# Minibinder design against a Flavobacteriaceae TonB C-terminal domain-containing protein

Target sequence: MNKILLLLFVTSVCFSQSDGVKMISDKIKSSEQTRFDSIAKSLNYKGGDQIKVTVLFTINDNGDIMDIMARSVHPEFEKEAIRVVSELPKMVPAEYNGKRISQKYTLPLVFEIETEKEKAKRLRKEKKQEESQKK

Starting binder sequence: MSIKAKLRELVRAMERLLENDDPDSRREVRRLFTEAWRAAKGRPAFEDAKRPAEDFYIILEVGEGDREKLRKALRALAKAVERAPDE

This is the structural model for those sequences.
């Protein structure tokens, strides 16, 4: 399933700018939740806490992502968000009057930190799936 | 133009924006921020200016428009710029 979402992300040619930002946001939330949980735990945040990261970046007229900056309650969340955005695949540039342009984007990310109860439930589900596959 | 001079120009543009917030002043701050930020990138002598400049820019771009937060960031930036070396 993750490969299908990645392919749609990379091959999205006709999305509007707001649709493209939403797709990026959804992909990051789904793929990076565990990493943000780990950072939050190391910083003594609790399960159920919300961590907001505001990311700004540019997609130039060649589709390259550049000029990435971020703000959050703690620099470690900022650093991780910058890394994640920097590793996104090459994007489709914005167009104005049929010409490719450089465009700035704002990407709001909100992570709700996994609770111990939610973690245990997830691990039981994964173990159950593994046992089913062995059969 | 030195990196310090670029940052001073940015500070002056931010001051003008706070006096008269219009599309032209916003475009000028965005242009000058981008130029100064790229020039100062990776230069330890300008790290103290980096955070307040980014604070101002991000507040401006997110559209929150909180003028007191913008002024606070500008004051911090102006202090950091004057302490920076003339490079």
């Amino acid at each position: 399933m993750n490969k299908i979402l990645l392919l749609l992300f990379v091959t999205s040619v006709c999305f509007s700018q707001s649709d493209g930002v939403k797709m990026i946001s959804d992909k990051i939330k789904s793929s990076e939740q565990t990493r943000f949980d780990s950072i939050a735990k190391s910083l003594n945040y609790k399960g159920g806490d919300q961590i907001k990261v505001t990311v700004l970046f540019t997609i130039n007229d060649n589709g390259d992502i550049m000029d990435i900056m971020a703000r959050s309650v703690h620099p470690e969340f900022e650093k991780e968000a910058i890394r994640v955005v920097s590793e996104l695949p090459k994007m489709v540039p914005a167009e104005y009057n049929g010409k490719r342009i450089s465009q700035k984007y704002t990407l709001p990310l909100v992570f709700e930190i996994e609770t111990e109860k939610e973690k245990a439930k997830r691990l039981r589900k994964e173990k159950k799936q593994e046992e089913s596959q062995k059969k | 133009m030195s990196i310090k001079a670029k940052l001073r120009e940015l500070v002056r543009a931010m001051e003008r924006l706070l006096e008269n917030d219009d599309p032209d002043s916003r475009r000028e701050v965005r242009r000058l921020f981008t130029e100064a930020w790229r020039a100062a990138k990776g230069r330890p002598a300008f790290e103290d200016a980096k955070r307040p400049a980014e604070d101002f820019y991000i507040i401006l771009e997110v559209g929150e428009g909180d003028r007191e937060k913008l002024r606070k960031a500008l004051r911090a930036l102006a202090k950091a710029v004057e302490r920076a070396p003339d490079e």

All structures and outcomes described here were computed by structure prediction, and none was measured experimentally.

## 1. Arg38→Ile

Arg38, in the binder's second helix, formed a salt bridge with Asp67 in a target loop. With isoleucine in its place, predicted binding was far weaker than for the starting design, which remained the running best. Ile38 made no lasting target contact, and binder Tyr57 lost its hydrogen bond to target Lys104. A short hydrocarbon cannot pair with a carboxylate, so the substitution probably removed an important anchor.

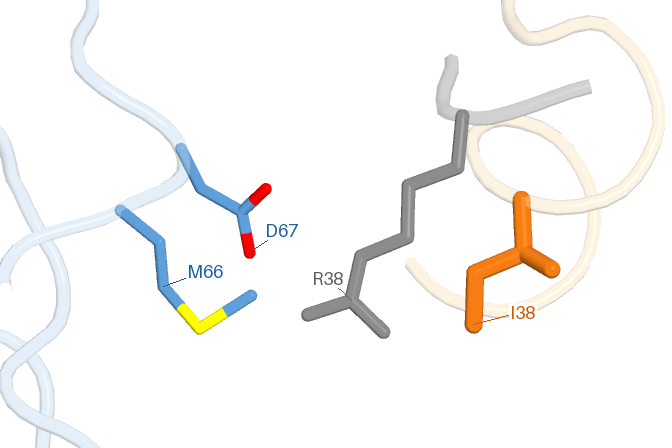
Arg38→Ile beside target Met66 and Asp67, with the old side chain in gray, the new one in orange and target residues in blue. Each close-up shows one of several predicted models, with close polar atoms joined by dashes; the text goes by what most predictions agree on, which may be fewer bonds.

## 2. Arg51→Asn

In the binder's third helix, Arg51 formed a salt bridge with target Glu78. It also packed against target Arg71, despite their like charges, and shared a backbone hydrogen bond with it. The asparagine mutant had weaker predicted binding and was dropped. Only the backbone bond survived, suggesting that arginine's reach and charge outweighed any repulsion from Arg71.

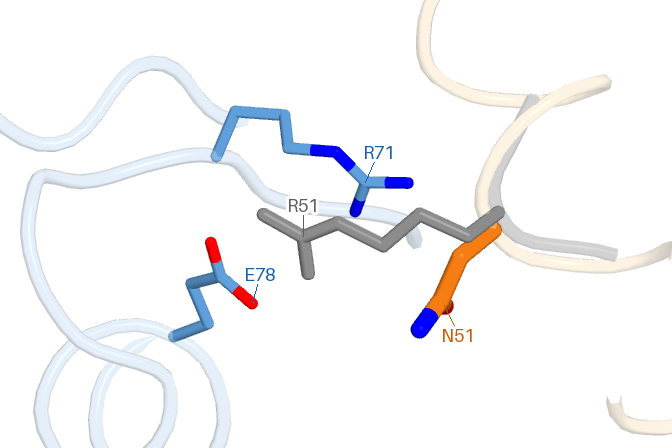
Arg51→Asn with target Arg71 and Glu78.

## 3. Arg51→Glu

This substitution reversed the charge of the same binder residue, which lay against target Arg71 and paired with Glu78. Predicted binding again fell below that of the running best. Glu51 kept the backbone hydrogen bond but formed no salt bridge with Arg71. As with asparagine, the lost packing and Glu78 pairing were the likely cost.

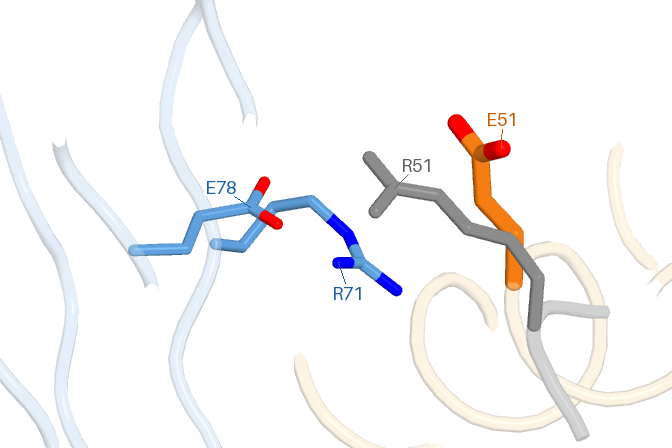
Arg51→Glu with target Arg71 and Glu78.

## 4. Glu64→Gly

Glu64 sat in a binder loop and had no steady contact with the target. Glycine made predicted binding stronger, and this mutant became the running best. Gly64 did not engage the target either, so contacts did not explain the gain. Glycine tolerates backbone angles that other residues resist, which may have suited the loop.

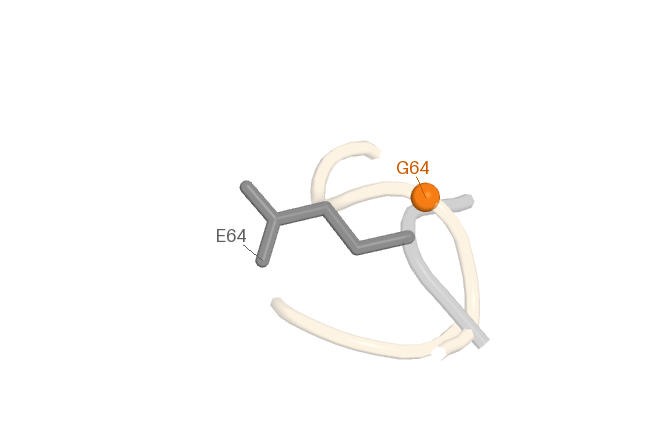
Glu64→Gly, with no target residue near enough to draw.

## 5. Phe33→Leu

Phe33, on the binder's second helix, rested against Met69 in a target strand. Predicted binding was far weaker with leucine, and the substitution was discarded. The mutant could not be placed confidently on the target, so its contacts were unknown. Aromatic rings pack well against methionine, and the smaller leucine may have left this spot underfilled.

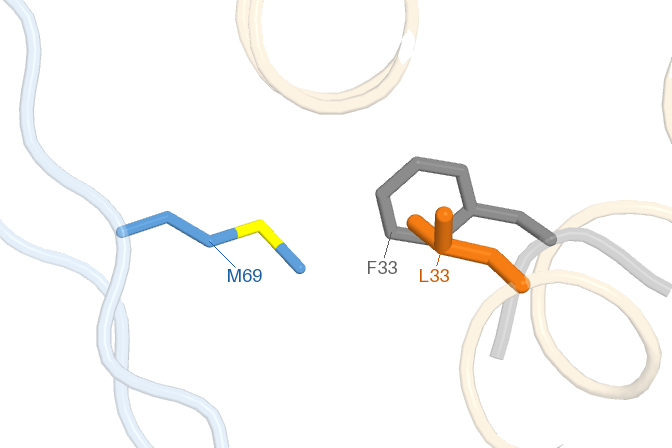
Phe33→Leu with target Met69.

## 6. Asp24→Arg

Binder Asp24, in the second helix, made no consistent target contact. Reversing its charge left predicted binding about the same, and the running best stood. Arg24 also stayed clear of the target, which probably explained why its charge mattered little.

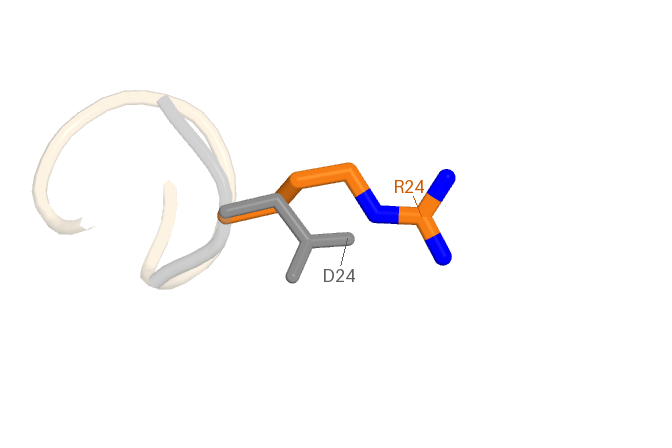
Asp24→Arg, with no target residue within drawing range.

## 7. Glu61→Ile

In the running best, Glu61 of the binder's third helix only grazed target Phe15. Isoleucine made predicted binding far weaker and was not kept. Ile61 packed against target Leu56, but a hydrogen bond between binder Thr34 and target Lys104 disappeared. The new hydrophobic contact may have come at the price of shifting the binder, although the contacts did not clearly account for so large a loss.

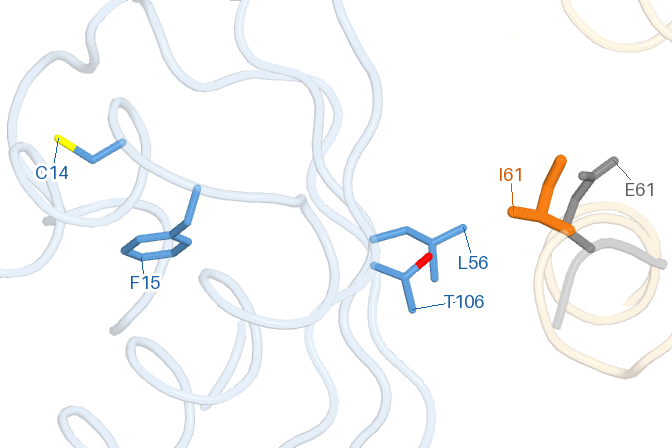
Glu61→Ile with target Cys14, Phe15, Leu56 and Thr106.

## 8. Tyr57→Phe

Tyr57, on the binder's third helix, packed against target Leu56 and Met69 and hydrogen-bonded to Lys104. Removing its hydroxyl gave far weaker predicted binding, so tyrosine stayed. Phe57 lay against all of these target residues but lacked the hydrogen bond. With the ring's packing preserved, that polar link was the likeliest thing missing.

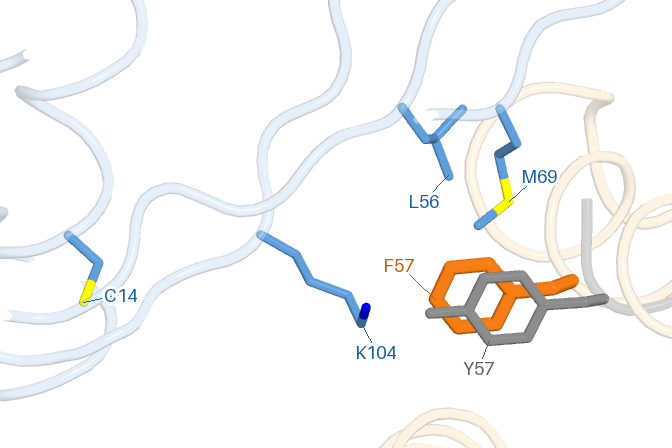
Tyr57→Phe with target Cys14, Leu56, Met69 and Lys104.

## 9. Ile58→Phe

The neighboring binder residue, Ile58, touched Leu56, Met69 and Arg71 on the target's strands. Predicted binding was stronger with phenylalanine, which joined Gly64 in the running best. Phe58 kept those partners and also reached target Thr54 and Ala70. Its broad, flat ring probably covered the strand surface more fully than isoleucine had.

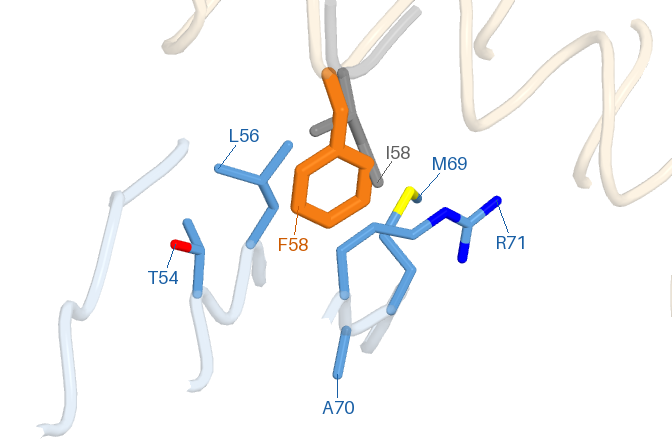
Ile58→Phe with target Thr54, Leu56, Met69, Ala70 and Arg71.

## 10. Glu47→Asp

Glu47 belonged to the binder's third helix and had no stable target partner. Shortening it to aspartate made no appreciable difference to predicted binding, and the mutant was set aside. Asp47 kept the same charge and likewise made no steady contact, so the target probably saw little change.

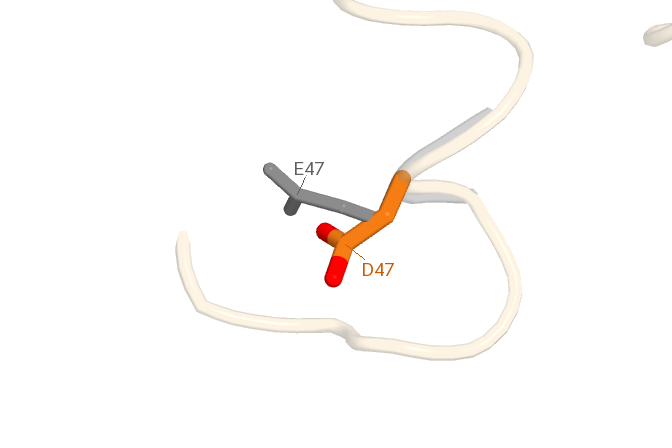
Glu47→Asp, with no target residue close enough to show.

## 11. Arg30→Tyr

Arg30, in the binder's second helix, had no lasting contact with the target. The tyrosine mutant showed weaker predicted binding and was not adopted. Tyr30 brushed target Lys104 and binder Glu61 gained packing against target Leu56, while binder Thr34 lost its hydrogen bond to Lys104. The ring may have disturbed the lysine's surroundings, though these mixed changes left the cause uncertain.

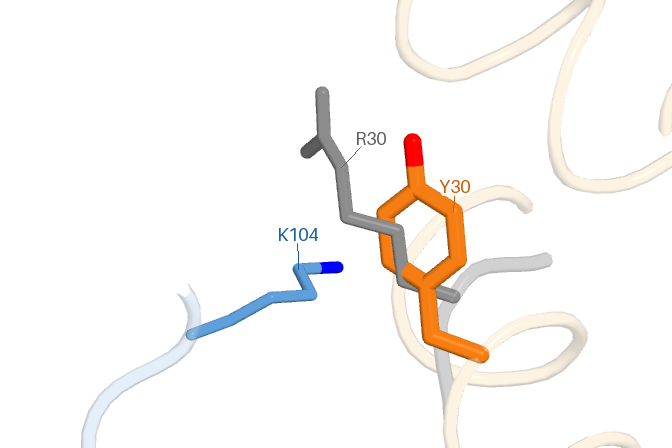
Arg30→Tyr with target Lys104.

## 12. Pro52→Ala

Pro52 lay within the binder's third helix, without a steady target contact. Alanine gave stronger predicted binding and was carried forward with Gly64 and Phe58. Ala52 made no steady contact itself, but nearby binder Glu54 now packed against target Arg71. Proline lacks the amide hydrogen needed for helical hydrogen bonding, so alanine may have let the helix sit more regularly against the target.

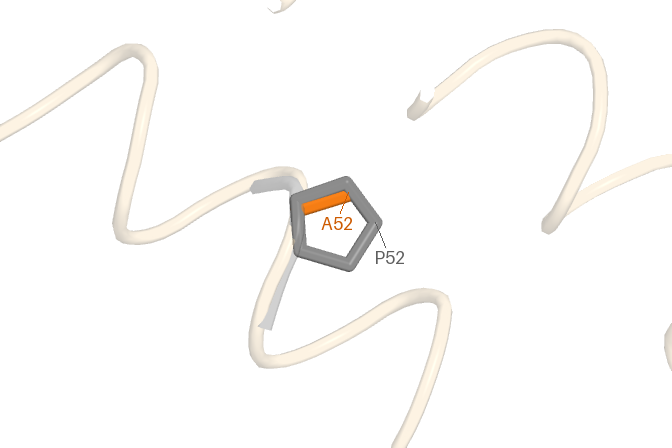
Pro52→Ala, with no target residue near enough to draw.

## 13. Ala39→Gly

Ala39, in the binder's second helix, did not consistently touch the target. Predicted binding was essentially unchanged with glycine, and the running best kept alanine. Gly39 gained no contacts, and the missing methyl group apparently mattered little to the interface.

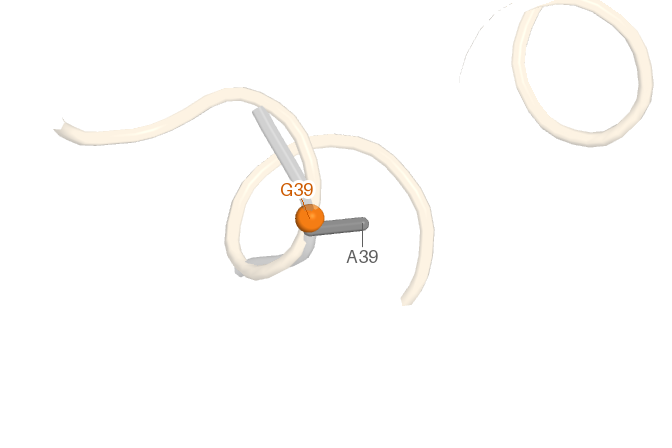
Ala39→Gly, with the old binder overlaid on the new pose and no target residue close enough to show.

## 14. Trp37→Phe

Trp37 of the binder's second helix packed against target Asp67 and Met69. The phenylalanine mutant roughly matched the running best in predicted binding and did not replace it. Phe37 kept the same partners. Binder Arg38 gained packing against Asp67, while binder Glu54 stopped packing against target Arg71. Tryptophan's full bulk seemed dispensable here.

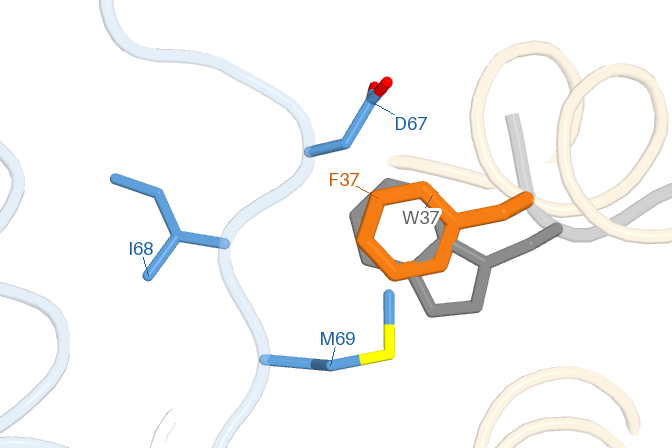
Trp37→Phe with target Asp67, Ile68 and Met69.

## 15. Trp37→His

Here the same binder tryptophan, resting on target Asp67 and Met69, was exchanged for a smaller, more polar ring. Predicted binding again held about level, and tryptophan was retained. His37 only skimmed target Ile68 and Met69, while binder Arg38 again packed against Asp67. Either close packing at position 37 contributed little, or the arginine made up for it.

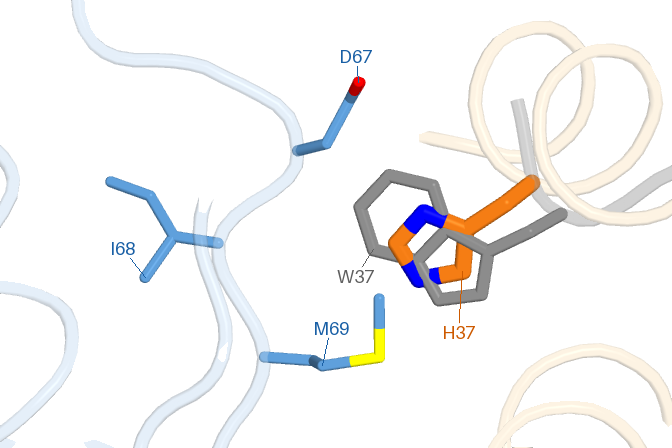
Trp37→His with target Asp67, Ile68 and Met69.

## 16. Arg30→Tyr with Ala52 present

Binder Arg30, still without a steady target contact, was changed to tyrosine in a running best that now carried Ala52. This time predicted binding stayed about the same, and arginine was kept. Tyr30 again grazed target Lys104, and binder Thr34 again lost its hydrogen bond to that lysine, while binder Tyr57 gained packing against target Met69. That packing may have compensated, but losing the Thr34 bond evidently did not always carry a net cost.

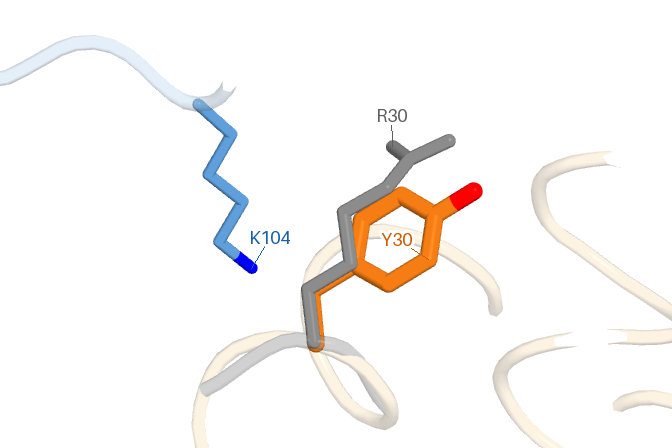
Arg30→Tyr in the Ala52 background, with target Lys104.

## Final design

Final binder sequence: MSIKAKLRELVRAMERLLENDDPDSRREVRRLFTEAWRAAKGRPAFEDAKRAAEDFYFILEVGGGDREKLRKALRALAKAVERAPDE

The best design overall came from mutant 12 and combined Glu64→Gly, Ile58→Phe and Pro52→Ala. Its predicted binding was far stronger than that of the starting design, and its interface was modelled with confidence.

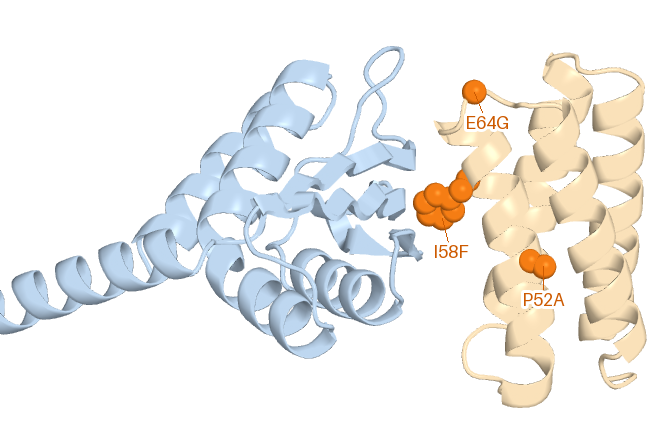
The final complex, with the target in pale blue, the binder in pale orange and side chains that differ from the start as orange spheres.

## What the target wants from a binder

The predictions favored aromatic cover over the target's strands around Leu56 and Met69. Phenylalanine did better than leucine at binder position 33 and better than isoleucine at 58, while position 37 tolerated smaller rings. At 57 they favored tyrosine, whose hydroxyl could bond to target Lys104.

Around this patch, they favored long, positive side chains at binder positions 38 and 51, with arginines pairing with target Asp67 and Glu78. In the final model, binder Glu54 and Asp55 also formed salt bridges with target Arg71, Thr34 bonded to target Lys104, and Val62 packed against target Thr54, Leu56 and Thr106, though none of these binder residues was varied. Away from direct contact, alanine was preferred to proline at helical position 52, and glycine to glutamate at loop position 64.

The predictions argued against giving up the arginine salt bridges, the Phe33 ring or the Tyr57 hydroxyl. They also disfavored isoleucine at binder position 61, despite its added hydrophobic contact, and showed no benefit from tyrosine at 30.